User: The target is an OmpA-like domain-containing protein from Cupriavidus.

Target sequence: MKMLTTSRVTSSVLSKAAAVFWLSCASLSGAIACSPVRSLDLTFPVESSALDTAQALRLGSWIADLKSSFPNYERVFIAGHVDESEKGDKRLAHDRADTVRRFLADRGFGIARIHIEELGTSYNKPIAGLPTRSASIDFLPACPHECCGRSTNTAGDRGSPMPDR

Starting minibinder: DVKERVLREAAESDPELRDFLKRDRPAFDAFVEEVARQEPDTKAALSEEDFHRLAIQLFQRLLRIQKALQ

Backbone model:
């Protein structure tokens, strides 16, 4: 049960960053401190847009957690990133995001609800030793969830049911 | 100033961030302060440069979500 302790530091930083992202979404939109967005960051091998087994398992487990938490979803946002040694490969960031999109589509997520961000031209230095060879996923559930009925952006879109495995 | 340098670098490649900073720089500054307040252990664990790069990346993700929901 302790064999995951070696990743505690990097997971803790990413988890805390995700928690801050939740709270900060609420403050920038003028909404209160309730934000339903769930986030995951995945890493990729050098010059590759393929998910390795560990990252595919992380993504699959995260999707299962979403299904247990939310019956419906509104939107998934995906951004792909490259590191400095990869900046000459203009397609790599998009290809990383597209790998994640295909993974979701293969599991029944609707393509019309998946948005790939074109910020992949942003090149950032590594943070806390985490590689920028990555894809960032932000999941927006649809109602019902704990933020429904507040002054959040819930106008008009009831979303789609989370897909069956 | 480390904060200003990393912010300028990010704004060079992100028109949405650049436009927001022209409209409401104090809101961005307040966001960075809120990140520091909510995550003191993370702030202490990161260099000043890495902390600001993280805060800017979080802000950029928020801007993308807000735009897509409009």
């Amino acid at each position: 049960m302790k064999m995951l302790t070696t990743s505690r530091v990097t997971s803790s930083v990413l988890s805390k960053a995700a928690a801050v992202f939740w709270l900060s979404c609420a403050s920038l939109s003028g909404a209160i401190a309730c934000s339903p967005v769930r986030s995951l960051d995945l890493t990729f091998p050098v010059e590759s847009s393929a998910l390795d087994t560990a990252q595919a398992l992380r993504l699959g487990s995260w999707i299962a957690d979403l299904k247990s938490s939310f019956p419906n979803y509104e939107r998934v946002f995906i951004a792909g990133h490259v590191d400095e040694s990869e900046k000459g490969d203009k397609r790599l960031a998009h290809d990383r995001a597209d790998t994640v999109r295909r993974f979701l589509a293969d599991r029944g997520f609707g393509i019309a609800r998946i948005h790939i961000e074109e910020l992949g031209t942003s090149y950032n230095k590594p943070i806390a030793g985490l590689p920028t060879r990555s894809a960032s996923i932000d999941f927006l559930p649809a109602c019902p969830h704990e933020c429904c009925g507040r002054s959040t952006n819930t106008a008009g879109d009831r979303g789609s049911p989370m897909p069956d495995r | 100033d480390v904060k200003e340098r990393v912010l300028r670098e990010a704004a060079e490649s992100d028109p949405e961030l650049r436009d927001f900073l022209k409209r409401d720089r104090p809101a961005f500054d307040a966001f960075v302060e809120e990140v520091a307040r909510q995550e003191p252990d993370t702030k202490a664990a990161l260099s000043e440069e890495d902390f600001h790069r993280l805060a800017i990346q979080l802000f950029q993700r928020l801007l993308r979500i807000q735009k897509a929901l409009q």

Model: The structures and binding effects described here, however reasonable they seem, are computed rather than measured.

User: What happens with Glu39His and Arg64Gln in the binder?

Model: Glu39, in a loop, rests on target Val20, and Arg64, in helix 5, on target Leu119. The pair is predicted to destabilize the complex. The variant has no reliable placement, so neither mutation can be singled out.

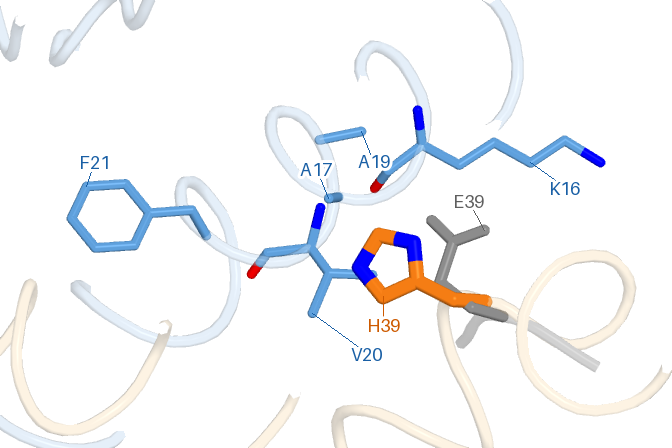
Glu39His, overlaid on the earlier pose near Val20, with the old side chain gray, the new one orange and target residues blue. Throughout, dashed lines are the polar contacts of just the one model drawn; the text goes by what most predictions agree on, which may be fewer bonds.

User: What about Glu49Lys with Arg61His?

Model: Both lie in helix 5, where Glu49 has no steady partner and Arg61 forms salt bridges with target Asp41 and Asp138. Together they are predicted to destabilize the complex, leaving its arrangement uncertain. Histidine, shorter and mostly neutral, probably cannot maintain those bridges.

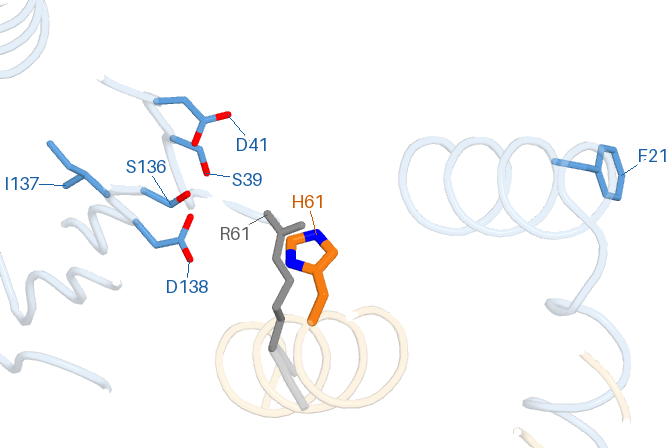
Arg61His beside target Asp41 and Asp138.

User: And Glu39Ile with Thr42Val?

Model: Glu39 touches target Val20, while Thr42, in helix 4, has no lasting contact. This variant is predicted to stabilize the complex and becomes the working design. Ile39 meets target Lys16 and Val20, and Val42 meets Val13 and Lys16, suggesting that this stretch suits nonpolar side chains.

The binder also shifts. Its Ser13 reaches target Gly120, and its Gln60 and Arg64 hydrogen-bond to the backbones of Leu119 and Glu118, respectively. Meanwhile, binder Gln57 leaves target Ile127, and Arg61 loses its bridge to Asp41.

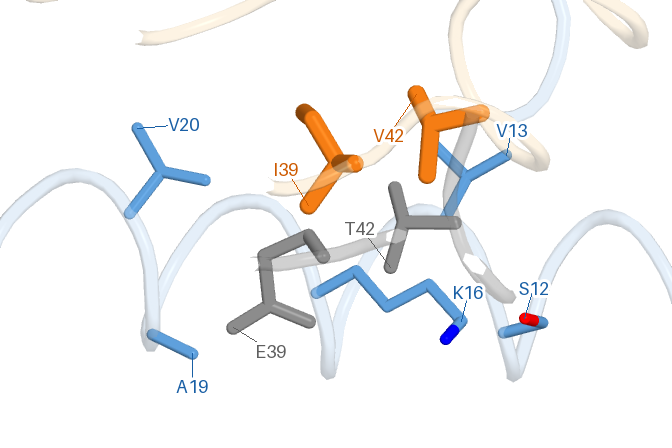
Glu39Ile and Thr42Val with target Val13, Lys16 and Val20.

User: How do Arg53Leu and Gln66Ile fare?

Model: Both are in helix 5. Arg53 lies against target Ile127 and the like-charged Lys125, and Gln66 against target Leu28. The prediction is a strongly destabilized complex with no dependable pose. Any relief of charge repulsion appears to be outweighed, though either mutation could be responsible.

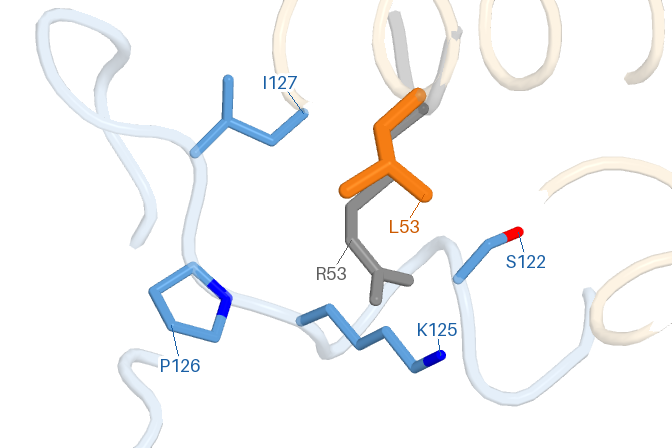
Arg53Leu near target Lys125 and Ile127.

User: What does Gln57Glu with Arg61Gln do?

Model: Gln57, in helix 5, leans on target Tyr123 and hydrogen-bonds to its backbone. Arg61 touches target Phe21 and Tyr123 and pairs with Asp138. These mutations are predicted to destabilize the complex severely, and its geometry is unresolved. Removing a positive charge and adding a negative one probably suits the acidic Asp138 region poorly.

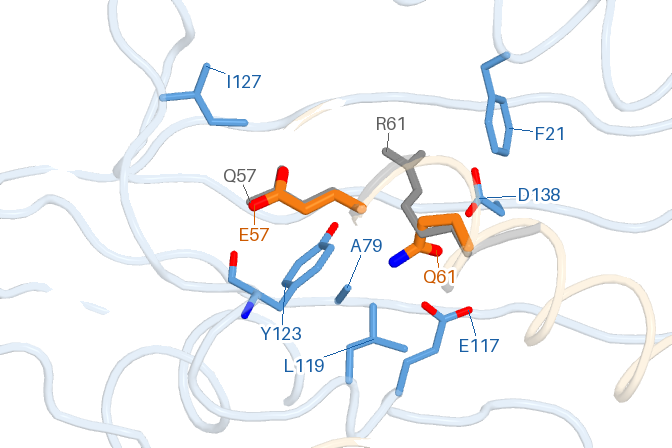
Gln57Glu and Arg61Gln overlaid on the earlier pose, with target Tyr123 and Asp138.

User: And Gln57Asn alone?

Model: Gln57 supplies that packing and hydrogen bond at target Tyr123. Asparagine is predicted to destabilize the complex greatly, with no clear docking position. It keeps the amide but is one carbon shorter, so reach seems to matter.

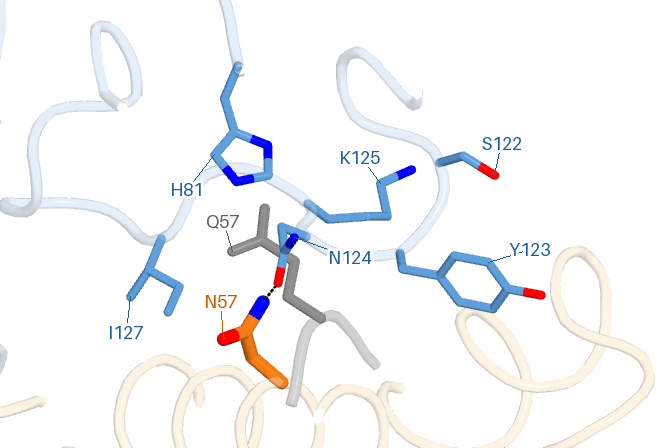
Gln57Asn near target Tyr123 and Ile127.

User: What about Glu9Arg and Ala45Val?

Model: Glu9, in helix 1, grazes target Ser122 and Lys125, and Ala45, in helix 4, grazes target Val9. A large destabilization of the complex is predicted, and the binder's position becomes doubtful. Arginine might repel Lys125, but such faint contacts explain little.

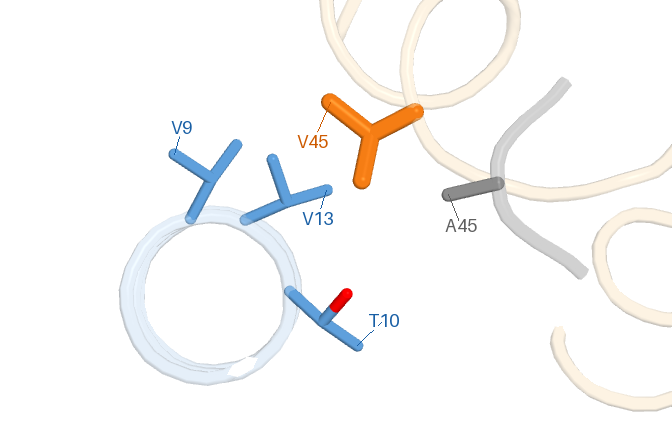
Ala45Val near target Val9 and Val13.

User: How does Leu17Phe with Ile39Met compare?

Model: Leu17, in helix 2, makes no regular target contact, while Ile39 touches target Lys16 and Val20. The pair is predicted to stabilize the complex, and both mutations enter the working design.

Phe17 also lacks a steady partner, and Met39 retains only Val20. Binder Arg61 regains its bridge to target Asp41 and trades Tyr123 for Leu119, while binder Gln57 loses its hydrogen bond to the Tyr123 backbone. The restored bridge may help, but neither mutation can take the credit alone.

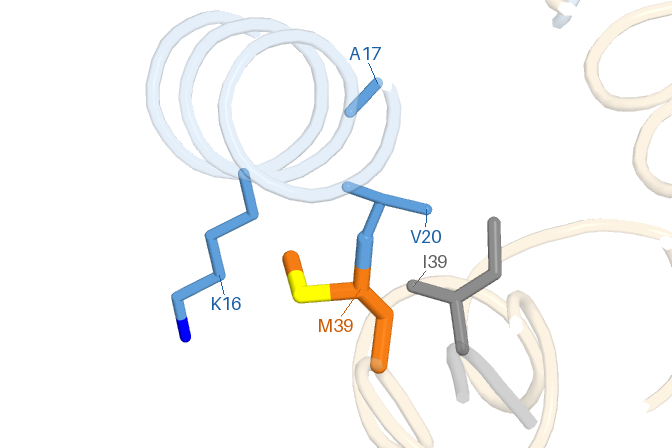
Ile39Met with target Lys16 and Val20.

User: And Phe31Leu with Arg64Asn?

Model: Phe31, in helix 3, has no steady target partner in this design. Arg64 lies along target Glu117 and Leu119 and hydrogen-bonds to the Glu118 backbone. The variant is predicted to destabilize the complex sharply and has no trustworthy pose. Asparagine may be too short for those contacts, and losing Phe31 could disturb the binder's own packing.

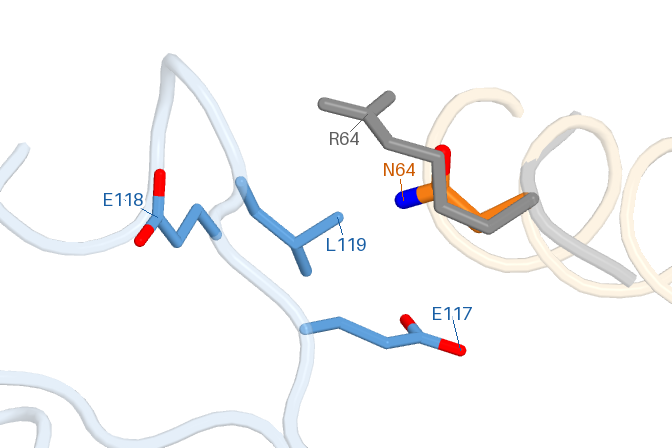
Arg64Asn beside target Glu117, Glu118 and Leu119.

User: What does Gln66Ser do?

Model: Gln66 no longer touches the target consistently. Serine here is predicted to destabilize the complex substantially. It only brushes target Leu28, and the contacts do not explain the loss.

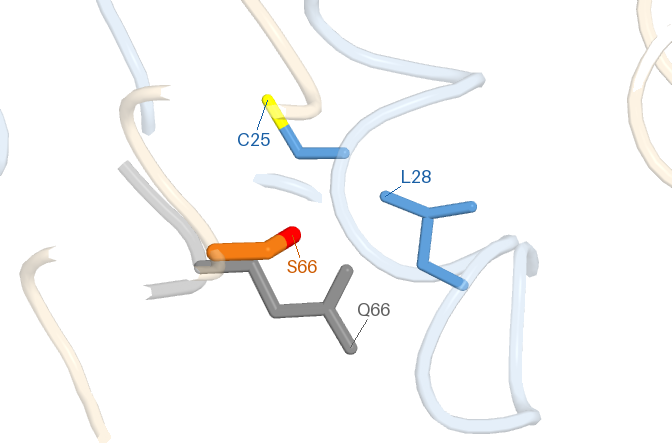
Gln66Ser near target Cys25 and Leu28.

User: What about Leu46Tyr and Ile65Tyr?

Model: Leu46, in a loop, contacts target Ile127. Ile65, in helix 5, sits against target Val37, Phe77 and Asp138. The two tyrosines are predicted to destabilize the complex heavily, and no placement is convincing. One or both rings may be too bulky.

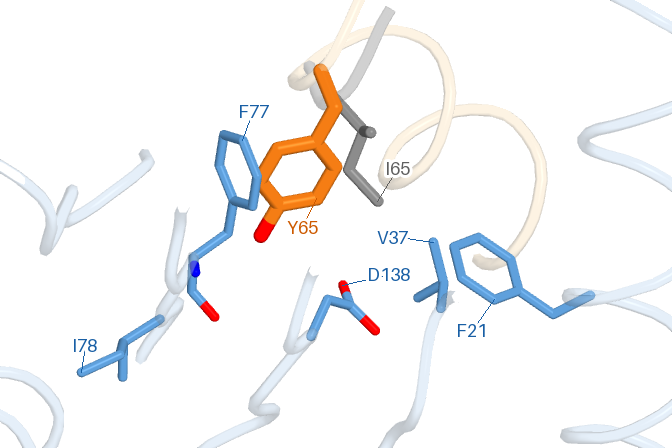
Ile65Tyr overlaid on the earlier pose, with target Val37, Phe77 and Asp138.

User: And Val42Ala with Leu69Val?

Model: Val42 rests on target Val13, and Leu69, at the end of helix 5, on target Leu140. The complex is predicted to be far less stable, with an unsettled binding mode. Both side chains shrink, plausibly giving up hydrophobic contact.

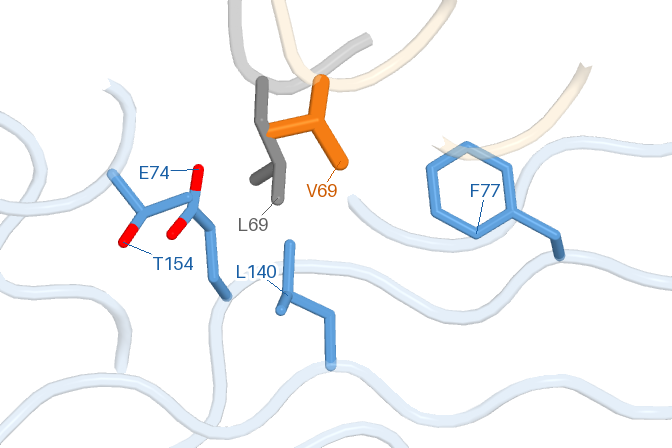
Leu69Val near target Phe77 and Leu140.

User: How does Gln57Arg fare?

Model: Gln57 now lies against target Tyr123 and hydrogen-bonds to it through its own backbone. Arginine is predicted to stabilize the complex and joins the working design. It hydrogen-bonds to the backbones of target Tyr123 and Lys125 and touches Tyr123 and Ile127. Its length and multiple hydrogen-bond donors probably let it span this segment, consistent with the shorter asparagine faring poorly.

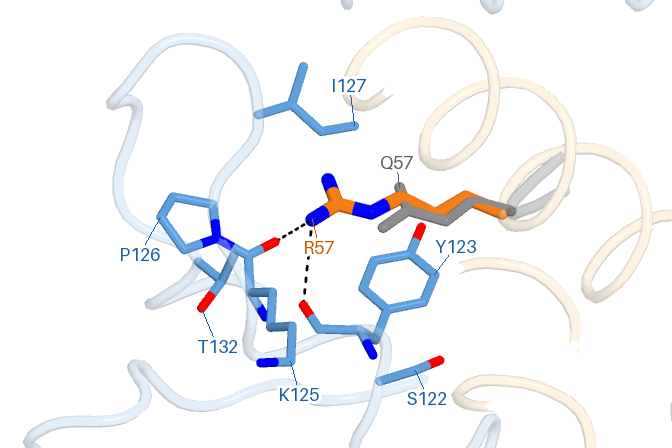
Gln57Arg with target Tyr123, Lys125 and Ile127.

User: What about Arg57Leu?

Model: Arg57 makes those two backbone hydrogen bonds and presses against target Tyr123 and Ile127. Leucine is predicted to destabilize the complex markedly, leaving the pose undefined. Its side chain cannot donate hydrogen bonds, so nonpolar contact alone seems insufficient here.

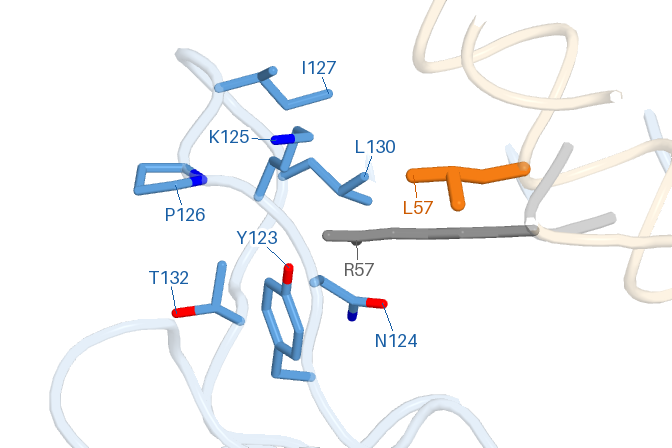
Arg57Leu near target Tyr123, Lys125 and Ile127.

User: And Val35Leu with Asp50Phe?

Model: Val35, in helix 3, has no persistent target contact. Asp50, in helix 5, touches target Ile127 and hydrogen-bonds to the Ala128 backbone. The predictions show a greatly destabilized complex without a reliable arrangement. Phenylalanine cannot make that bond, although Val35Leu may also contribute.

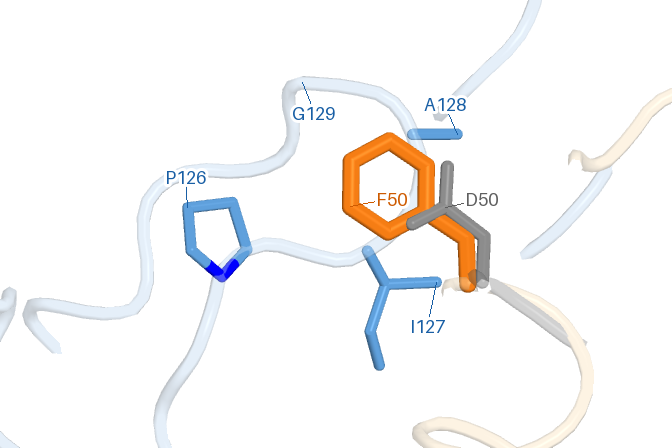
Asp50Phe beside target Ile127 and Ala128.

User: What does Asp50Leu do by itself?

Model: It replaces the same aspartate at target Ile127 and Ala128. This is predicted to destabilize the complex strongly, with the binder's placement uncertain. Leucine is close to aspartate in size, so the likely cause is the missing hydrogen-bond acceptor, which phenylalanine also lacks.

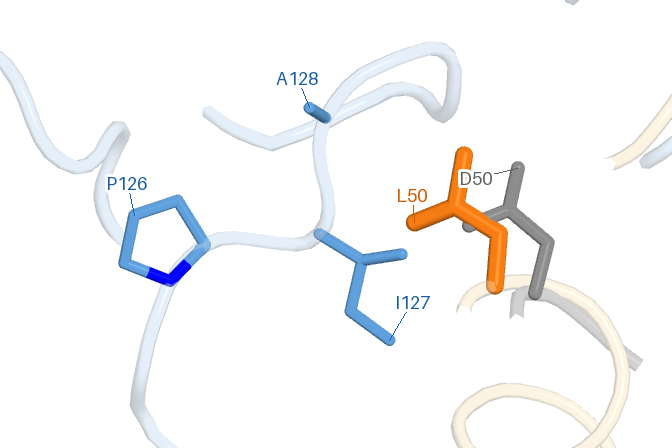
Asp50Leu near target Pro126, Ile127 and Ala128.

User: What about Asp14Ser?

Model: Asp14, in a loop, contacts target Leu119. Serine is predicted to destabilize the complex considerably. It finds no steady partner, and the binder shifts. Binder Ser13 loses target Gly120 and its hydrogen bond to the Ser122 backbone, and binder Arg57 loses its bond to the Tyr123 backbone. Asp14 may therefore help hold its neighbors in register.

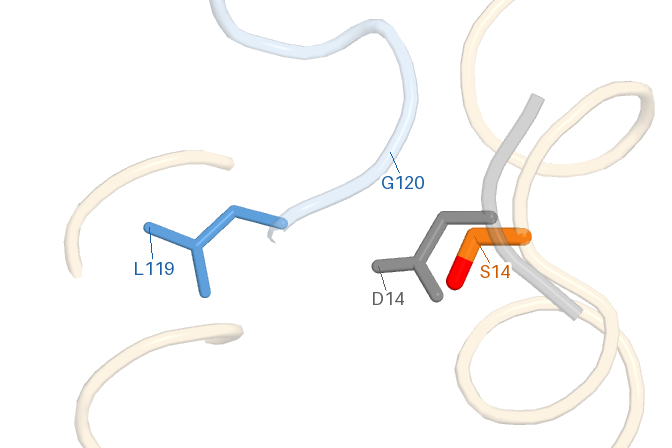
Asp14Ser near target Leu119 and Gly120.

User: Which design comes out best?

Model: The working design, carrying Leu17Phe, Glu39Met, Thr42Val and Gln57Arg, is predicted to form a far more stable complex than the starting binder, and its modelled interface is confident.

Final sequence: DVKERVLREAAESDPEFRDFLKRDRPAFDAFVEEVARQMPDVKAALSEEDFHRLAIRLFQRLLRIQKALQ

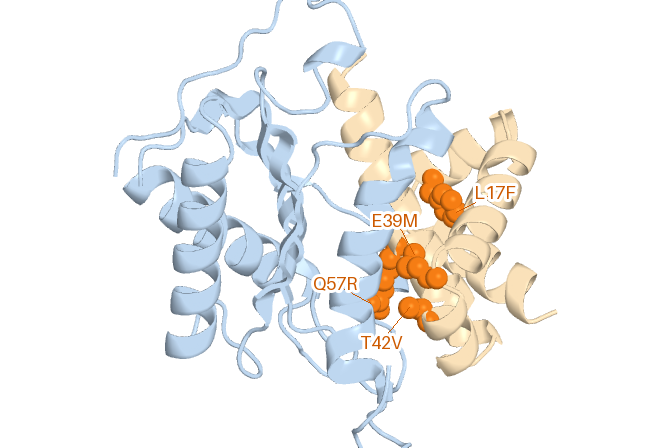
The whole final complex, with the target pale blue, the binder pale orange and side chains that differ from the start as orange spheres.

User: What does this target want from a binder?

Model: The predictions favor an interface carried mainly by helix 5, with polar side chains gripping the target's backbone from Glu118 to Ala128. Single mutations give the clearest evidence: a long hydrogen-bond donor at binder position 57, best arginine among those tried, an acceptor such as aspartate at 50, and aspartate rather than serine at 14. Binder Ser13, Gln60 and Arg64 add further bonds to that backbone.

Paired mutations suggest keeping binder Arg61 opposite target Asp41 and Asp138, and Arg53 despite the nearby target Lys125. They also favor medium-sized nonpolar side chains: binder Leu46 on target Ile127, Ile65 on Val37 and Phe77, Leu69 on Leu140, and Met39, which ends up against Phe21.

The predictions argue against nonpolar replacements at binder positions 50 and 57, shorter side chains at 57 and probably 61 and 64, and tyrosines at 46 and 65 together. Even a position without steady contact, such as Gln66, may not be free to change.